Mutational analysis of a nanobody modelled against MMS19

The binder covered a mostly helical surface near the N-terminus of the target chain, where leucines lie among polar and charged residues. The target was the MMS19 nucleotide excision repair protein from Mucoromycota, possibly a single domain of it, and the binder was a 124-residue nanobody (VHH). Nothing was measured: all structures were computed, and each effect on binding was judged from how a model rated the predicted interface.

Target sequence: MLTNCILLLKLFPLLIQSLSLPDPNLKVSTLDTFHMTTADAPQVVVTHVNSLIPAMLNLSKATEANTMKVRIAALRCLSQFPSALRYDVLRPFKTQVLAELAQALDDKKRLVRRHAVDCRAKWLVLNSHI

Starting nanobody: DVQLVESGGGLVQPGGSLRLSCAYSGSISKFFVIDWYRQAPGKERELVAGIAVVLGLKADSTNYADSVKGRFTISRDSAKNTVYLQMNSLKPEDTAVYYCNAITLSGGRLSEYWGQGTQVTVSS

Co-folded model of the target and the binder:
Amino acid sequence: MLTNCILLLKLFPLLIQSLSLPDPNLKVSTLDTFHMTTADAPQVVVTHVNSLIPAMLNLSKATEANTMKVRIAALRCLSQFPSALRYDVLRPFKTQVLAELAQALDDKKRLVRRHAVDCRAKWLVLNSHI
Amino acid sequence: DVQLVESGGGLVQPGGSLRLSCAYSGSISKFFVIDWYRQAPGKERELVAGIAVVLGLKADSTNYADSVKGRFTISRDSAKNTVYLQMNSLKPEDTAVYYCNAITLSGGRLSEYWGQGTQVTVSS
Repeated sequence: MLTNCILLLKLFPLLIQSLSLPDPNLKVSTLDTFHMTTADAPQVVVTHVNSLIPAMLNLSKATEANTMKVRIAALRCLSQFPSALRYDVLRPFKTQVLAELAQALDDKKRLVRRHAVDCRAKWLVLNSHI
Repeated sequence: DVQLVESGGGLVQPGGSLRLSCAYSGSISKFFVIDWYRQAPGKERELVAGIAVVLGLKADSTNYADSVKGRFTISRDSAKNTVYLQMNSLKPEDTAVYYCNAITLSGGRLSEYWGQGTQVTVSS
């Protein structure tokens, strides 16, 4: 519904800001919200890709702050974008995403590597759609 | 569900002050917005002030309608699950029913809740 999209636009900057908090459970909950929003209201997500893509790439990396669940949630969100968002919005990020997935492809956790492979495959075949 | 109960309305002389309270209860998510709206007779309901909260952030995000900036202050007491609207330098134009509104976000779904309203009358 358009009403839900308007309200999400108001709230989305605060959701993005919450990804900087040192609370892994909140980070996962926020990323899950972005994942569902991408499916249900991609037009809201489109207006924030400049912030979301770098944040999700950062959260996909094996650092002390990024638990396995956080890394997986970030990769799930990124892997969804090529099928849910317009090509013209995503095209500027293709090279950056493919380059920065390298750490997740070498992650120590098999489940993280599996999600990274899926994400890379979807971004490699990024094509035009609206 | 979330329930909202407004209180603190009343009759006050021009230049006076009132503090409105919005007590929220029920299942509220880690992310929520509490707004105050007002509606004068014959007019459309308008946003007065809002406070956006993400549990864990140090500072809440606030906003105000231009007509109330500098006179009204929105604040939150998390221990009491209450949002306040401090209204100073009240004018007859501020006369309205004031409504508390909550928006919560959980799992990508927004839920909106309204209180019953509280009357504020600014008159000699």

Residues are numbered sequentially along each chain, not by an antibody scheme. All mutations were in the binder, and each variant was compared with the parent sequence, meaning the best design up to that point.

1. G108K put a long, positively charged side chain into CDR3. The starting design had no reliable placement on the target, so no contacts could be assigned to G108. Predicted binding was weaker, and the mutation was dropped. The variant could not be placed with confidence either, leaving no structural explanation.

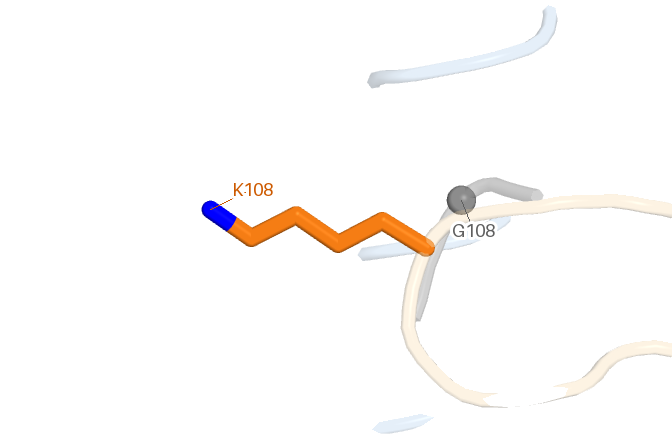
G108K with the old binder laid onto the new pose, the old side chain in gray and the new one in orange; target residues, blue in the close-ups, are too distant to be drawn here. The close-ups each come from a single predicted structure, whose polar contacts are dashed; the description keeps to bonds found in a majority of the models.

2. G56D and L57F together added a negative charge and an aromatic ring to CDR2, at positions with no established target contacts. The calculation disfavored the pair. The pose remained uncertain, and the effects of the two mutations could not be separated.

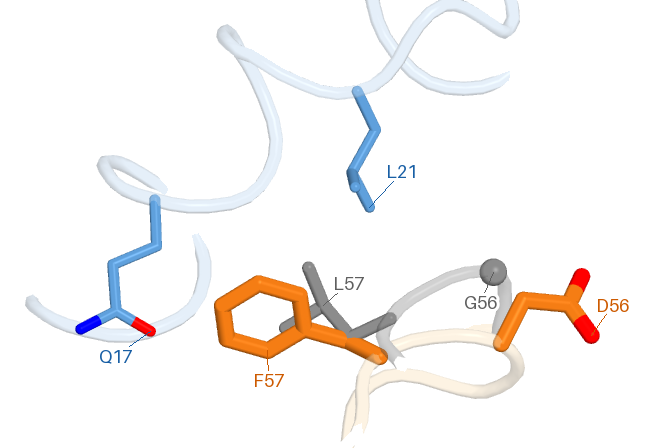
G56D and L57F, shown with target residues Q17 and L21.

3. G56N changed the same glycine alone, still without known partners, to a neutral amide. The variant had weaker predicted binding and no dependable pose. Glycine allows backbone conformations that most residues adopt less easily, so CDR2 may have needed that freedom, although no contacts were available to support the idea.

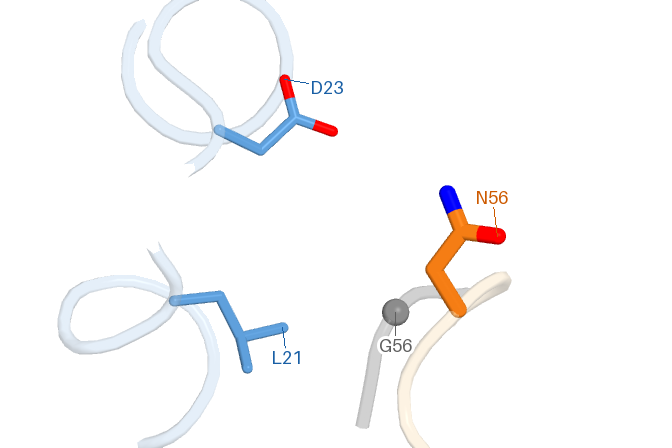
G56N, shown with target residues L21 and D23.

4. V54L in CDR2 and I103L in CDR3 replaced two beta-branched side chains, neither yet located on the target, with leucine. This combination was disfavored by the calculation. The mutations preserved hydrophobicity while altering shape, but with the complex still unresolved, neither could be singled out as the cause.

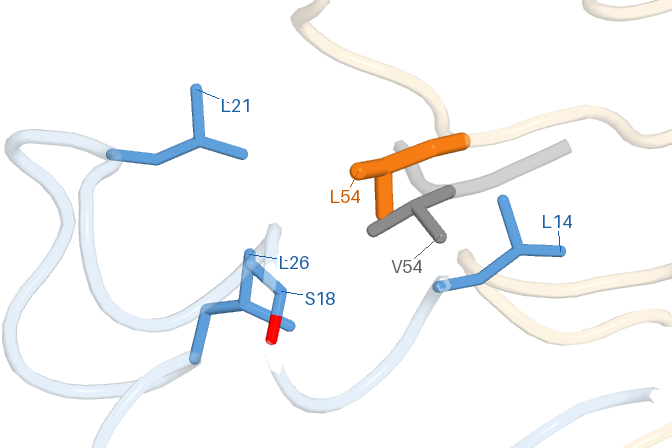
V54L, shown with target residues L14, S18, L21 and L26.

5. V54F was combined with I103L, bringing a larger, aromatic side chain to CDR2. The partners of V54 and I103 were still unknown. Predicted binding fell below that of the parent sequence, and no trustworthy pose emerged. Because this variant and the previous one shared I103L, they did not establish whether position 54 could accept more bulk.

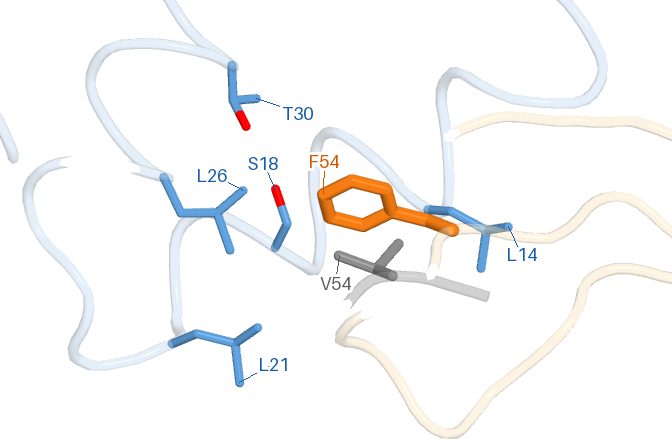
V54F, shown with target residues L14, S18, L21, L26 and T30.

6. G108H introduced an imidazole ring at the CDR3 glycine, which had no assigned contacts. Predicted binding was stronger, and the variant became the parent sequence. The nanobody now had a confident pose, with H108 resting against target M36. The ring probably gave the loop a packing surface that glycine lacked and that the flexible, charged lysine had not supplied.

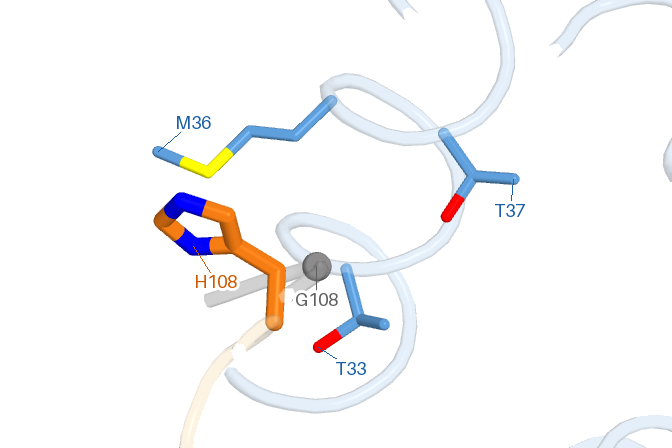
G108H, shown with target residues T33, M36 and T37.

7. H108Y exchanged the histidine lying against target M36 for a larger aromatic residue. The calculation disfavored it, and the pose became uncertain again. An aromatic ring alone therefore seemed insufficient. Taken with the lysine result, this suggested that the site suited the compact size or the hydrogen-bonding geometry of histidine.

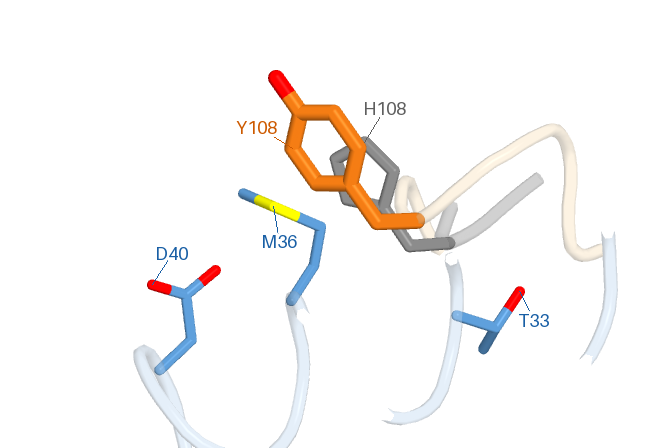
H108Y, shown with target residues T33, M36 and D40.

8. F31Y added a hydroxyl to a CDR1 phenylalanine that touched target L15, S18 and L26. Predicted binding weakened, and the binder could no longer be positioned reliably. The added group may have been too bulky or too polar for a site flanked by leucines, since burying a hydroxyl is costly unless it finds a hydrogen-bond partner.

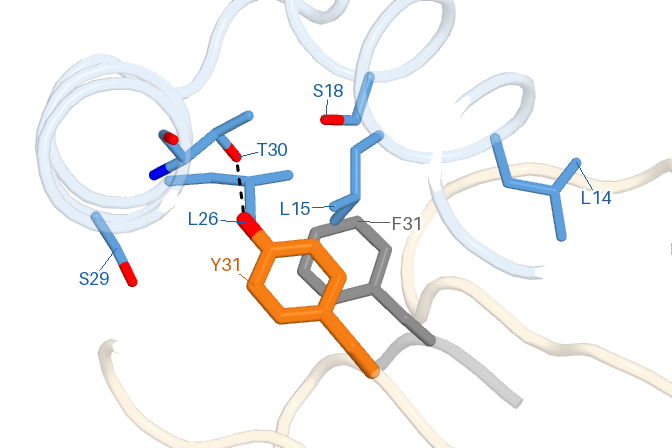
F31Y, shown with target residues L14, L15, S18, L26, S29 and T30.

9. I103F enlarged a CDR3 side chain that sat against target L7, K10 and L11. The result was weaker predicted binding, with no confident model of the complex. Isoleucine plausibly fitted between the leucines and the aliphatic stem of the lysine, where a broad, rigid ring would be harder to accommodate. The earlier I103L variants were consistent with a preference for its shape, but both had carried a second mutation.

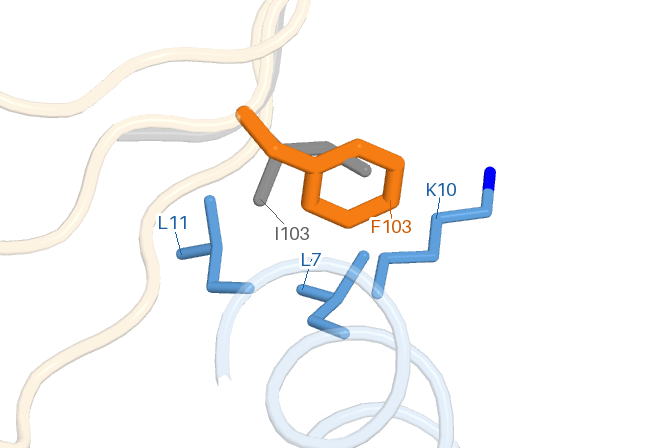
I103F laid onto the earlier design's pose, with target residues L7, K10 and L11.

10. E112S shortened and neutralized a CDR3 glutamate that contacted target L7. This mutation was disfavored by the calculation, which also lost confidence in the pose. The methylene groups of glutamate can pack against a leucine, and serine may have been too short to do the same.

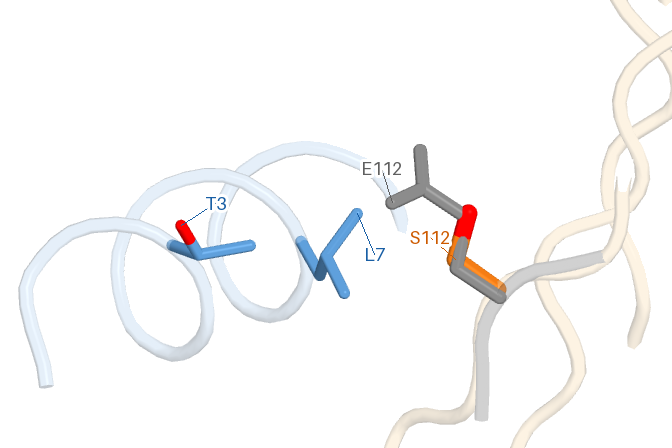
E112S laid onto the earlier design's pose, with target residues T3 and L7.

11. F31V replaced the CDR1 ring next to target L15, S18 and L26 with a small, branched hydrocarbon. Predicted binding was much stronger, and the mutation joined G108H in the parent sequence. V31 kept the contact with L15 and reached L14, while giving up S18 and L26. Elsewhere, binder V54 met target L21 and binder H108 met target D32. Removing bulk probably let the nanobody settle more closely on the helical surface, which would also explain the poor tolerance for tyrosine.

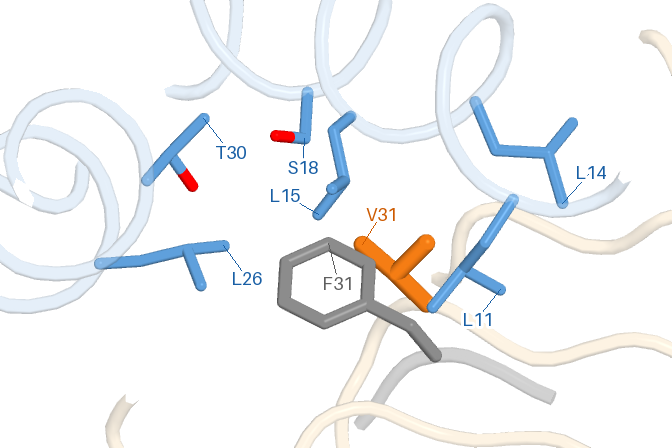
F31V, shown with target residues L11, L14, L15, S18, L26 and T30.

12. G56K placed a lysine at the CDR2 glycine, which only grazed target L21. The calculation favored the parent sequence over this variant. K56 likewise made only marginal contact with L21, and binder L105 gained a contact with target T33. These contacts did not explain the outcome. Every replacement tried for G56 had been disfavored, in keeping with a possible role for glycine in shaping the loop.

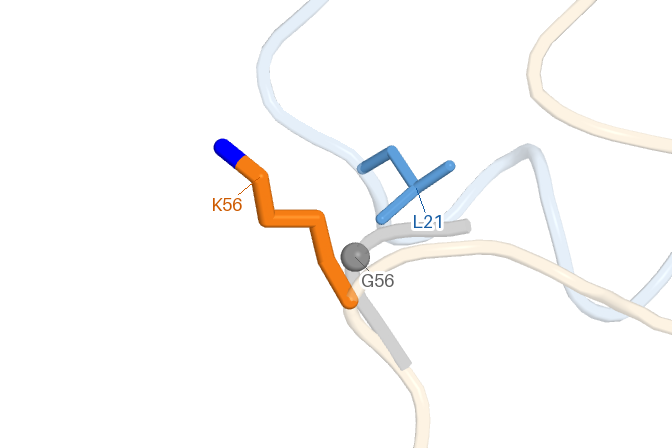
G56K, shown with target residue L21.

13. V31H put a polar ring in place of the valine that packed against target L14 and L15. Predicted binding was weaker, so valine was retained. H31 touched L15 but not L14. Binder V33 gained contacts with target K10 and L11, and the backbone of binder G107 formed a hydrogen bond to target T33. However, binder K30 and V54 parted from target L26 and L21, respectively, and a hydrogen bond from binder Y37 to target K10 was lost. Valine had now outperformed phenylalanine and histidine, suggesting that this position suited a compact, nonpolar side chain.

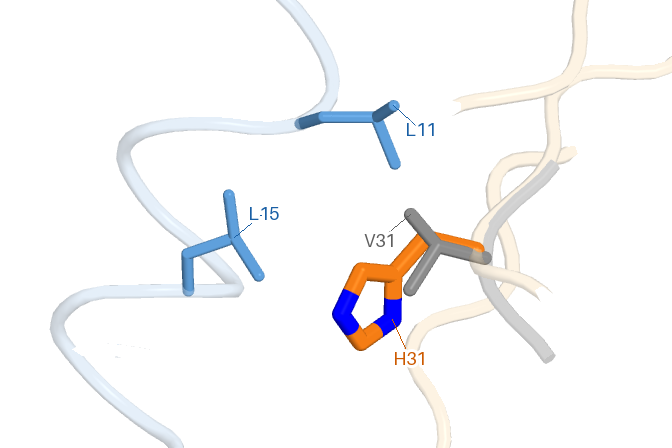
V31H with the old binder laid onto the new pose, shown with target residues L11 and L15.

14. L110P and E112Q were introduced together in CDR3, where L110 had lain against target L7, L8 and L11, and E112 against L7. The calculation strongly favored the pair, and both mutations were carried forward. P110 packed against N4, L7 and L8, while Q112 kept the L7 contact. Binder L105 picked up target L11, and binder H108 both touched target T33 and hydrogen-bonded to it. The salt bridge from binder K30 to target D23 was lost, as was the contact of binder V54 with target L21. Proline may have stiffened the loop in a well-fitting shape, and glutamine preserved the reach of glutamate without its charge, but the gain could not be assigned to either alone.

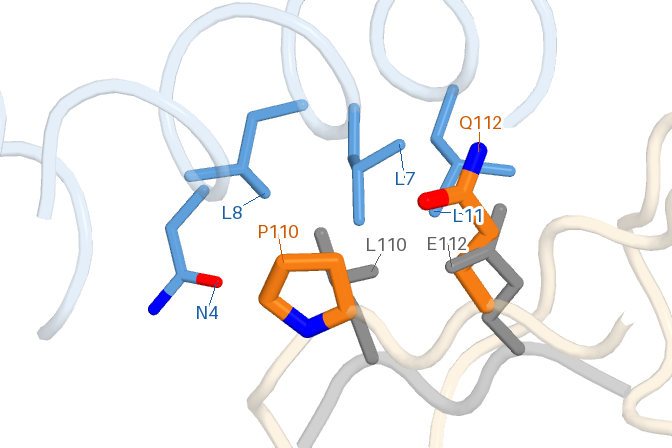
L110P and E112Q, shown with target residues N4, L7, L8 and L11.

15. P110S substituted a small polar residue for the proline that contacted target N4, L7 and L8. Predicted binding was much weaker, and proline was kept. The pose shifted, and S110 formed a hydrogen bond to the backbone of target M1 in place of the former packing. Binder K30 regained its salt bridge with target D23 but left L26, binder V33 met target L7 and L11, and binder V31 and A52 both lost target L14. The nonpolar ring of proline, its restraint on the backbone, or both appeared to help hold the binder in place.

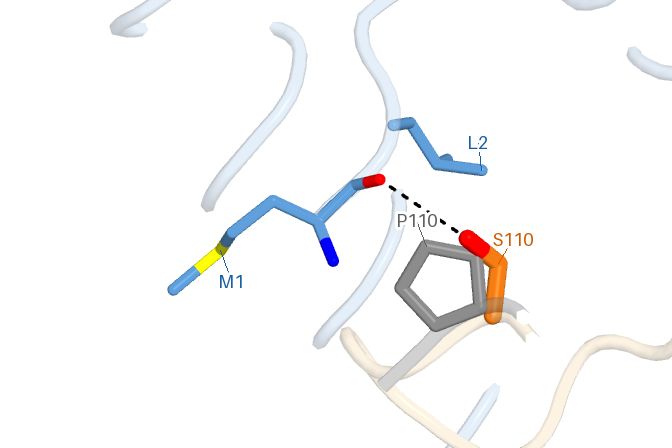
P110S with the old binder laid onto the new pose, shown with target residues M1 and L2.

The best design overall was variant 14, carrying F31V, G108H, L110P and E112Q. Its predicted binding was much stronger than that of the starting nanobody, and its interface was modelled with confidence.

Final sequence: DVQLVESGGGLVQPGGSLRLSCAYSGSISKVFVIDWYRQAPGKERELVAGIAVVLGLKADSTNYADSVKGRFTISRDSAKNTVYLQMNSLKPEDTAVYYCNAITLSGHRPSQYWGQGTQVTVSS

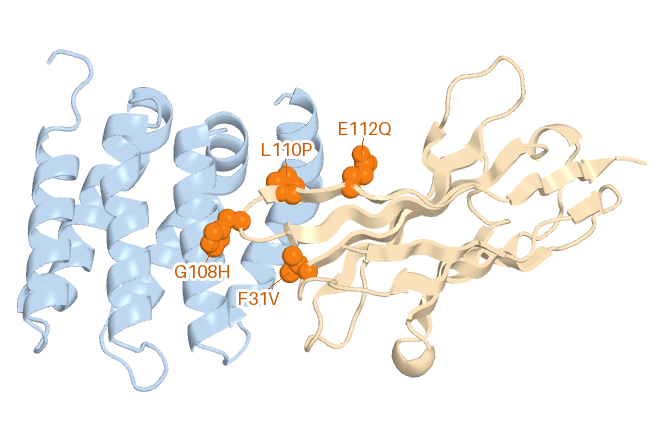
The final complex, with the target in pale blue, the binder in pale orange and the side chains that differ from the start as orange spheres.

Overall, the predictions favored compact, nonpolar side chains against the target's leucines. In CDR1, V31 covered target L14 and L15, with K30 against L26. In CDR2, A52 and V54 also met L14, V54 reached S18, and L57 lay against Q17 and L21. In CDR3, I103 packed against target L7, K10 and L11, L105 against L11, L15 and T33, and P110 against N4, L7 and L8. Position 112 appeared to need a side chain long enough to reach L7, such as glutamine.

Polar contacts complemented this packing. Histidine was the preferred residue tried at binder position 108, where it touched target S29, D32, T33 and M36 and hydrogen-bonded to T33. Binder D35 formed a salt bridge with target K10, and binder R109 formed one with D40 while lying against M36, although neither was tested by mutation. The calculations favored keeping G56 and avoiding aromatic rings at position 31, phenylalanine at 103, lysine or tyrosine at 108, and serine at 110 or 112.